# A minibinder against phosphinothricin acetyltransferase

The target was a phosphinothricin acetyltransferase from Oscillospiraceae, and the binder was a miniprotein of 68 residues.

Target sequence: MIRIARMEDAPKFAEIYRPYVEKSAVSFETEAPDAAEFCRRIEEIQKDYPWIVLEKNGKILGYAYAHRYRERKAYDWAVESSIYLADEAKHQKIGDKLYRSLIGTLKEQGVLLVYAFITSPNPESENFHLKFGFQKESLQKKIAYKNGAFRDLAVMRYQIGPFPKVPQQLISFEILRKNPTFRLKENF

Starting binder sequence: MKIIKLTETQFAVKLTAGDWLLLVDKGGTIVIKEPSGRKITTPDAREAMRVLRELDPEYAAAARRRRQ

In silico complex, binder last:
């Protein structure tokens, strides 16, 4: 079951995210955020973009969200996505379900492009994104320093739909979720 | 100020000024973790609440006005 994230989910998000920070260079963060920091991030993200959760039998298996790609308004139709899975969920097609719902919601909001920034090499994540439909646009060599080495960052791009001559005005997630007919998408 | 119970021992506190803090109950001793990473250890919930009110700018400003 996919649903909108709640503040009470924050401890589980912190638990899921921690190994990506502490046990690898998958995340370029150097200090794992605590539950209060996740509350802050959920509050900030959900003003504009979805933060969603896949839950099975009361257990959170993964989460995904989007945020602003860049500050200048000309970039508004592009977002950055993030997706993190619990270790026990990594081979249950959870990532595909989360991304279908996330991107379906972003499409309803008027977003046109999704970028994923993936520590490279990370063949598991890169292959997952390629199979979903992302394309590797570039590699930022030695862009970050973590765990004793400079790390590359793969820039992966997903085009939600054809580019219109004039893009629609974006609908914030805060407004969208208040619509009584709104439902999280299963497909887009 | 708003306090959300996250687990049996963890609470998130939203200050009226917009900051989020983490409270961890360690057998009655309450540790307040600020966004900066600074930790404030208090001996009980009463002292924890006093410290939270001092950290919340709206509470501090209101307290000053009442004394004037």
């Amino acid at each position: 079951m996919i649903r909108i994230a709640r503040m009470e989910d924050a401890p589980k998000f912190a638990e899921i995210y921690r190994p990506y920070v502490e046990k690898s260079a998958v995340s370029f963060e150097t200090e794992a955020p605590d539950a209060a920091e996740f509350c802050r991030r959920i509050e900030e993200i959900q003003k504009d973009y979805p933060w969603i959760v896949l839950e099975k039998n009361g257990k959170i298996l993964g989460y995904a969200y989007a945020h602003r790609y860049r500050e200048r308004k000309a970039y508004d139709w592009a977002v950055e996505s993030s997706i993190y899975l619990a270790d026990e969920a990594k081979h249950q097609k959870i990532g595909d379900k989360l991304y279908r719902s996330l991107i379906g919601t972003l499409k309803e909001q008027g977003v046109l492009l999704v970028y994923a920034f993936i520590t490279s090499p990370n063949p598991e994540s890169e292959n997952f994104h390629l199979k979903f439909g992302f394309q590797k646009e570039s590699l930022q060599k030695k862009i970050a320093y973590k765990n004793g080495a400079f790390r590359d960052l793969a820039v992966m791009r997903y085009q939600i739909g054809p580019f219109p001559k004039v893009p629609q005005q974006l609908i914030s997630f805060e407004i969208l979720r208040k619509n009584p007919t709104f439902r999280l998408k299963e497909n887009f | 100020m708003k306090i959300i119970k996250l687990t049996e021992t963890q609470f998130a506190v939203k200050l009226t000024a917009g900051d989020w803090l983490l409270l961890v109950d360690k057998g009655g001793t309450i540790v307040i973790k600020e966004p900066s990473g600074r930790k404030i250890t208090t001996p009980d919930a009463r002292e924890a609440m006093r410290v939270l009110r001092e950290l919340d700018p709206e509470y501090a400003a209101a307290a000053r006005r009442r004394r004037q």

The site on the target was mostly helical. It brought Met7, Glu8 and Pro11 together with Ala35, Ala36, Cys39, Arg40 and Glu43, with Asp34 contributed by a loop. Every statement about binding here rests on a computed assessment of a predicted structure, and nothing was measured. Each mutant was made from, and compared with, the best design so far, called the reference.

## 1. p.Leu6Glu

Following p.Leu6Glu, the binder was predicted to bind far less tightly than the starting design. Leu6, in its first strand, had rested against target Pro11, whereas the glutamate mutant could not be placed on the target with confidence. A proline ring offers nothing to compensate a carboxylate for lost water, which may explain the result. Leucine was retained.

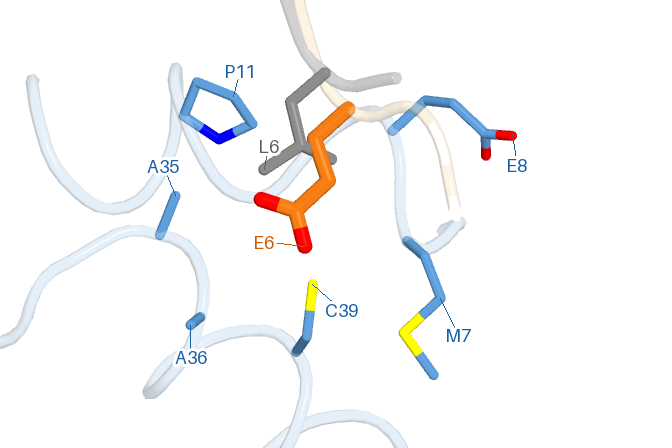
The p.Leu6Glu mutant laid onto the reference pose near target Met7, Pro11 and Cys39, with the old side chain gray, the new one orange and target residues blue. These views use one predicted model apiece and draw its polar contacts as dashes; only those that persist from model to model count as bonds in the text.

## 2. p.Gln10Glu

Binding was modelled for p.Gln10Glu, which hurt it, and the change was dropped. Gln10, in the binder's second strand, had grazed target Ala35, while glutamate made no lasting contact. So faint a contact explained little, although added negative charge may have been unwelcome at a site already rich in acids.

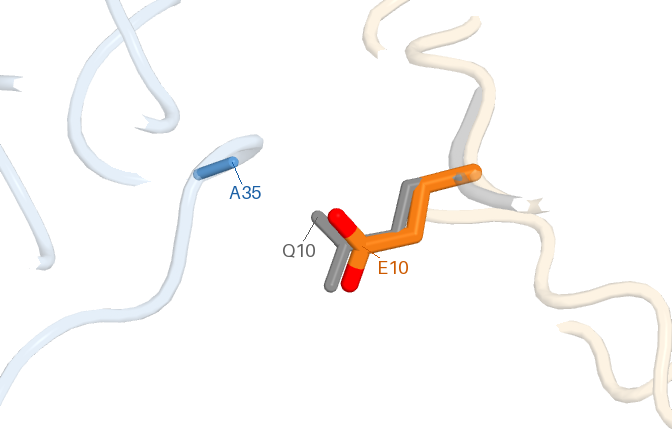
The p.Gln10Glu change beside target Ala35.

## 3. p.Leu6Trp

The p.Leu6Trp mutant was classed as strongly affinity-reducing in the prediction and was discarded. Replacing the leucine that met target Pro11 again left no reliable binding mode. Since a large aromatic ring fared poorly, as the acid had, the position probably required a particular size and shape as well as nonpolar character.

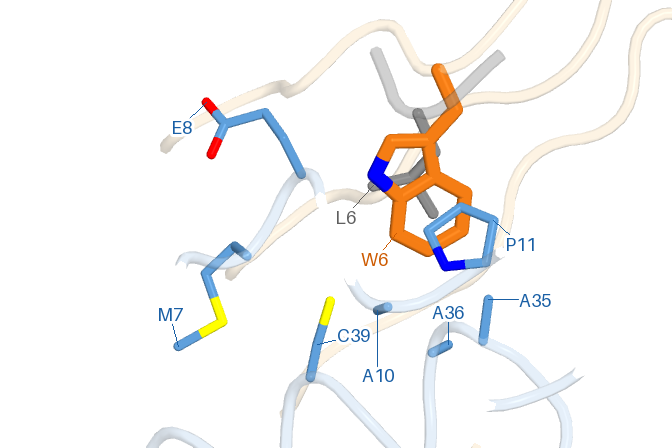
The p.Leu6Trp change among target Met7, Pro11, Ala35 and Cys39.

## 4. p.Leu22Phe

After p.Leu22Phe, the binder was expected to hold the target far less tightly. Leu22, in its third strand, had lain against target Asp34 and Ala36, where the loop met a helix. With phenylalanine the complex became uncertain, perhaps because a rigid, flat ring could not settle where the branched leucine had. The reference stood.

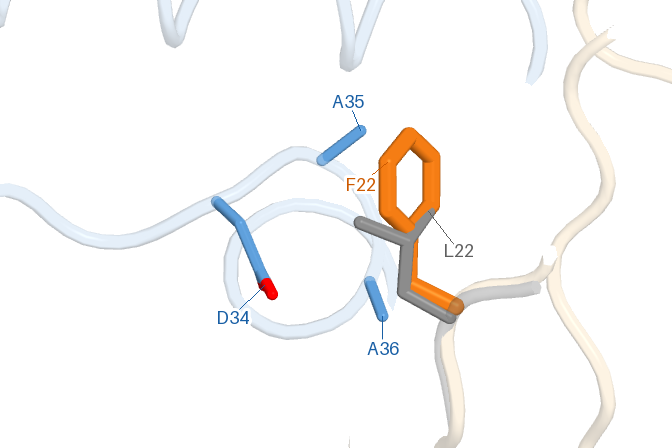
The p.Leu22Phe change opposite target Asp34, Ala35 and Ala36.

## 5. p.Lys14Tyr and p.Leu22Trp

Binding was computed for p.Lys14Tyr with p.Leu22Trp, which together hurt it severely. Lys14, in the binder's second strand, had formed a salt bridge with target Glu43, and Leu22 had covered target Asp34 and Ala36. The mutant found no convincing orientation. Either the lost charge or the added bulk could have been responsible, and neither change was kept.

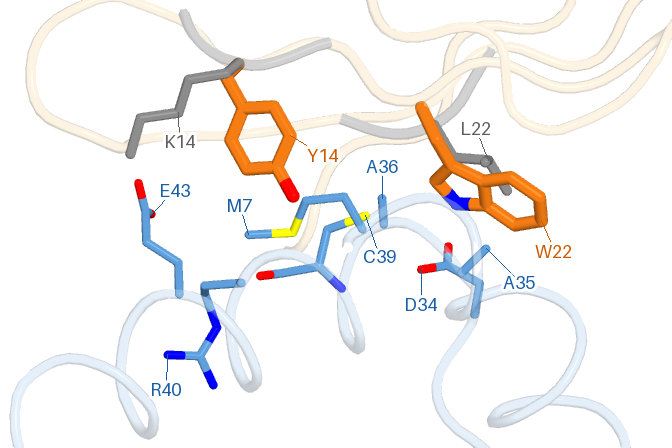
The p.Lys14Tyr and p.Leu22Trp mutant laid onto the reference pose near target Asp34, Ala36 and Glu43.

## 6. p.Lys14Trp

Prediction placed p.Lys14Trp among the strongly affinity-reducing changes, so lysine stayed. Tryptophan could not reproduce the salt bridge to target Glu43, and the binder's placement became doubtful even with Leu22 intact. This suggested that position 14 benefited from a flexible cation, although crowding by the indole may also have contributed.

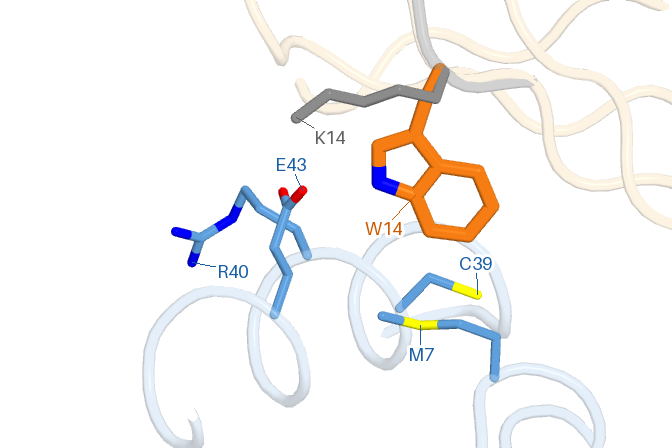
The p.Lys14Trp mutant laid onto the reference pose near target Met7, Cys39, Arg40 and Glu43.

## 7. p.Gln10Ile

Following p.Gln10Ile, weaker binding was predicted, and the reference was unchanged. Glutamine's light touch on target Ala35 gave way to a poorly defined complex. Isoleucine generally suits strands, but it branches close to the backbone and may have lacked the reach or flexibility useful here.

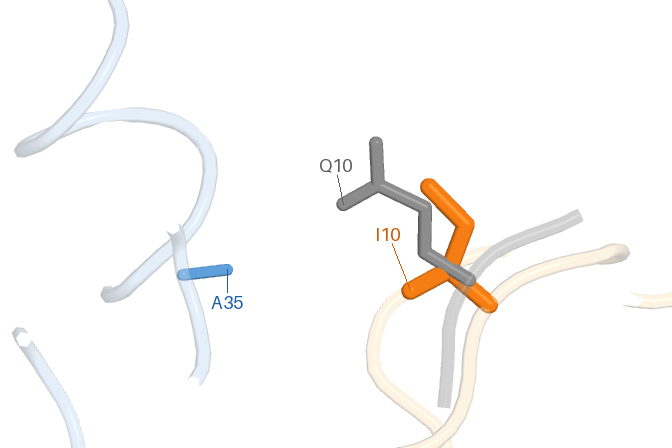
The p.Gln10Ile change beside target Ala35.

## 8. p.Val24Thr

Binding was modelled for p.Val24Thr, which helped it, and this mutant became the reference. Neither valine nor threonine at this third-strand position touched the target consistently, and elsewhere binder Ile4 lost its contact with target Glu8. The change exchanged a methyl group for a hydroxyl while preserving the branched shape. The contacts did not explain the gain.

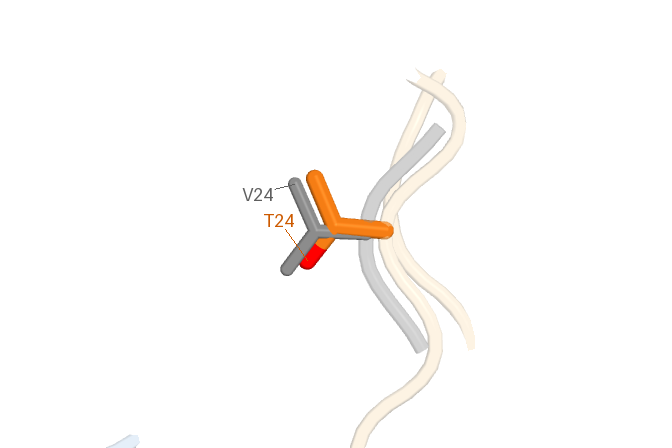
The p.Val24Thr change, with no target residue near enough to be drawn.

## 9. p.Gln10Met and p.Pro43Arg

The mutant combining p.Gln10Met and p.Pro43Arg was predicted to be affinity-enhancing, and both changes were carried forward with Thr24. Gln10 had no persistent contact in the preceding reference, whereas Met10 reached target Pro11, and binder Ala12 gained contact with target Ala36. Binder position 43, in a loop, engaged the target neither as proline nor as arginine.

A long, flexible, nonpolar methionine plausibly suited the target's proline ring better than the glutamine, glutamate or isoleucine seen earlier. However, the arginine could have altered the loop or added distant attraction to the acidic site, so neither change could be credited alone.

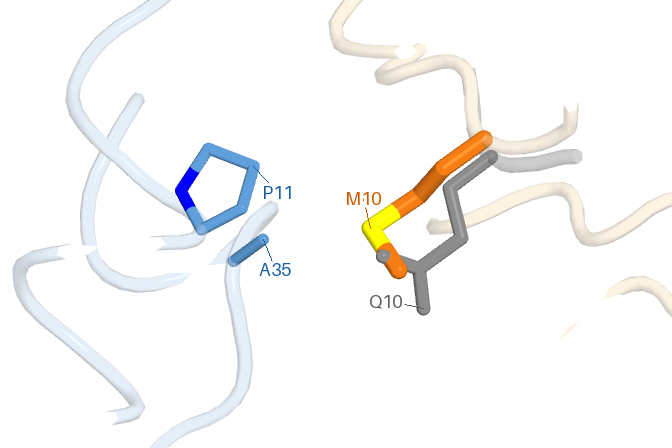
The p.Gln10Met change with target Pro11 and Ala35.

## 10. p.Lys2Arg

With p.Lys2Arg, the binder was expected to bind about as tightly as the reference, and the change was not adopted. Lys2, in the first strand, had no regular partner, while arginine formed a salt bridge with target Glu43. That acid was already paired with binder Lys14, and the extra attraction may only have repaid the cost of immobilizing and dehydrating the arginine.

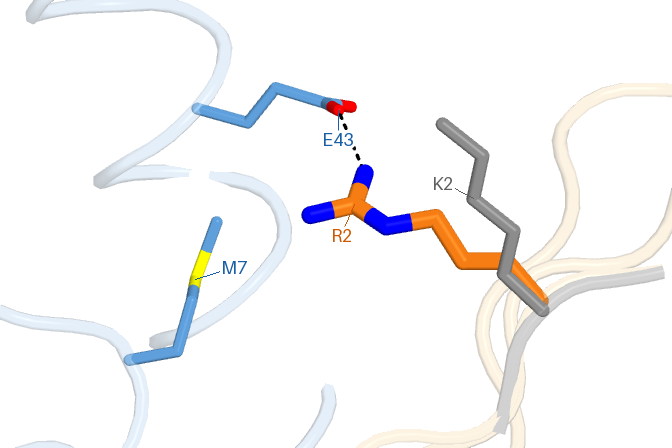
The p.Lys2Arg change near target Met7 and Glu43.

## 11. p.Leu22Lys

Binding was computed for p.Leu22Lys, which hurt it greatly. Lysine might in principle have paired with target Asp34, but leucine's fit against target Asp34 and Ala36 was replaced by no dependable arrangement. Nonpolar packing seemed to matter more here than complementary charge, and leucine was kept.

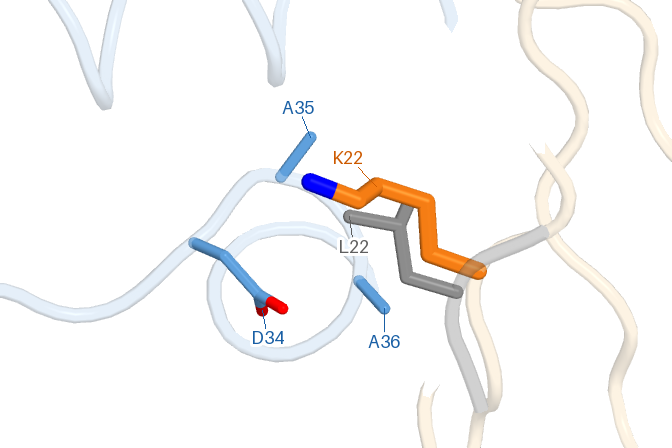
The p.Leu22Lys change opposite target Asp34, Ala35 and Ala36.

## 12. p.Ala12Leu and p.Trp20Gln

The pairing of p.Ala12Leu with p.Trp20Gln was computed to be strongly affinity-reducing and was set aside. Ala12, in the binder's second strand, had sat against target Ala36 and Cys39, while Trp20, in the third, had spanned target Ala36, Cys39, Arg40 and Glu43. The mutant had no well-defined position on the target. Leucine may have crowded a close approach, and glutamine offered much less packing surface, but these effects were not separated.

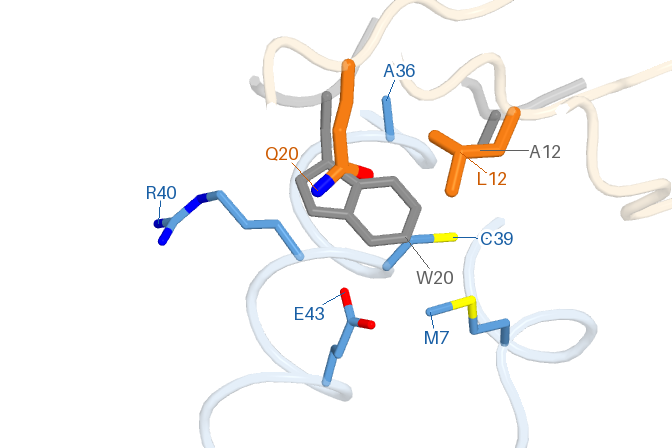
The p.Ala12Leu and p.Trp20Gln changes with target Ala36, Cys39, Arg40 and Glu43.

## 13. p.Pro57Arg

Following p.Pro57Arg, the binder was predicted to bind more tightly, and it became the new reference. Position 57, in the binder's helix, made no sustained target contact before or after, so the contacts offered no explanation. Replacing proline may have steadied the helix, or the positive charge may have favored the acidic site from a distance.

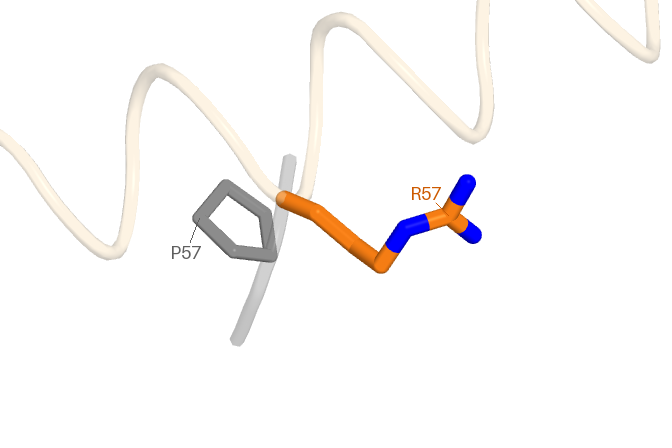
The p.Pro57Arg change, with no target residue close enough to appear.

## 14. p.Trp20Gln

Binding was modelled for p.Trp20Gln alone, which hurt it severely, and tryptophan was retained. Without the indole lying across target Ala36, Cys39, Arg40 and Glu43, no trustworthy complex emerged. The broad ring probably covered both the small residues and the hydrocarbon stems of the charged ones. This change sufficed for a large loss, leaving the separate effect of p.Ala12Leu unknown.

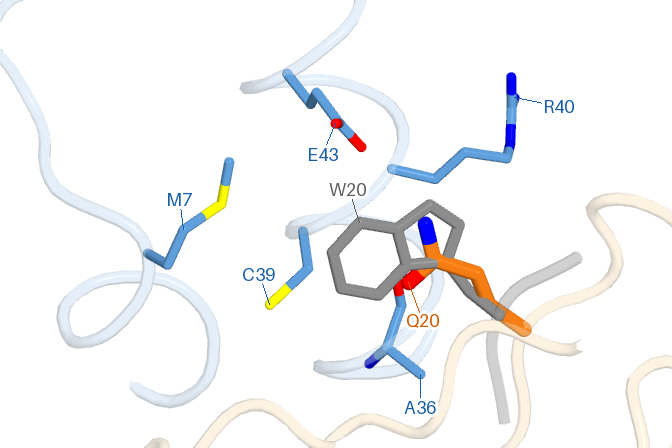
The p.Trp20Gln change facing target Ala36, Cys39, Arg40 and Glu43.

## 15. p.Lys5Gln

The p.Lys5Gln mutant was classed as affinity-neutral in the prediction, and the reference remained. At this first-strand position, lysine and glutamine alike only brushed target Glu8. The lysine had formed no salt bridge there, so its charge apparently contributed little.

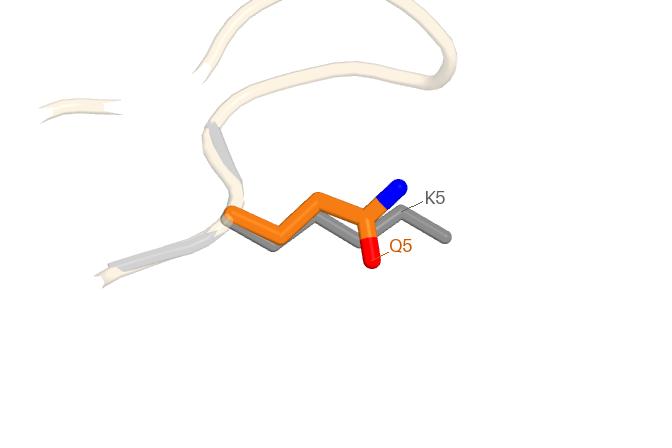
The p.Lys5Gln change, with no target residue within drawing range.

## 16. p.Lys14Ser and p.Trp20Phe

After p.Lys14Ser and p.Trp20Phe, far weaker binding was predicted, and neither was adopted. Serine scarcely reached target Glu43, giving up lysine's packing and salt bridge, while phenylalanine still met target Ala36, Cys39, Arg40 and Glu43. The lost ion pair was the more visible difference, but the smaller ring may also have covered the same residues less fully, so the cause remained unresolved.

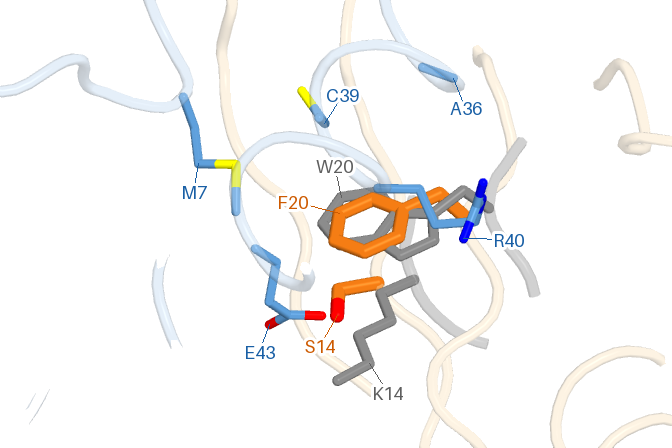
The p.Lys14Ser and p.Trp20Phe changes with target Ala36, Cys39, Arg40 and Glu43.

## 17. p.Leu22Glu

Binding was computed for p.Leu22Glu, which hurt it greatly, and the change was rejected. Glutamate still lay against target Asp34 and gained a hydrogen bond to the backbone of target Ala35, but it lost leucine's contact with target Ala36. Its carboxylate also came close to that of Asp34. Repulsion and lost packing probably outweighed the new bond.

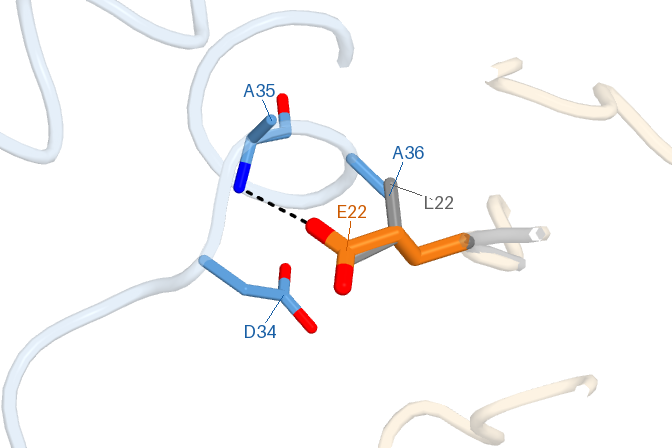
The p.Leu22Glu change opposite target Asp34, Ala35 and Ala36.

## The final design and the preferences of the site

The best design was mutant 13, which carried p.Gln10Met, p.Val24Thr, p.Pro43Arg and p.Pro57Arg. Its interface was modelled with confidence, and its predicted binding was far better than that of the starting design.

Final binder sequence: MKIIKLTETMFAVKLTAGDWLLLTDKGGTIVIKEPSGRKITTRDAREAMRVLRELDREYAAAARRRRQ

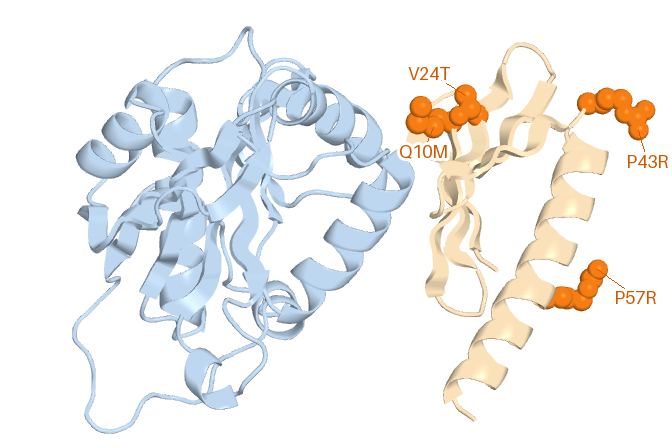
The whole final complex, with the target pale blue, the binder pale orange and side chains differing from the start as orange spheres.

The predictions favored a binder whose strands presented a closely fitted nonpolar face. They called for a broad aromatic Trp20 across target Ala36, Cys39, Arg40 and Glu43, and for medium-sized aliphatic side chains nearby: Leu6 against target Pro11 and Cys39, and Leu22 against target Asp34 and Ala36. Binder Lys14 supplied a long cation for target Glu43. The interface was completed by Ile4 on target Met7, Thr7 and the flexible Met10 on target Pro11, the small Ala12 on target Cys39, and Lys33 paired with target Asp34, although their individual contributions were not isolated. Away from the interface, the predictions also favored Thr24 and Arg57.

They disfavored aromatic bulk at binder positions 6, 14 and 22, glutamate at 6, 10 and 22, lysine at 22, isoleucine at 10, and loss of the ring at 20. An added salt bridge or hydrogen bond was no guarantee of better predicted binding, least of all when it came at the expense of nonpolar packing.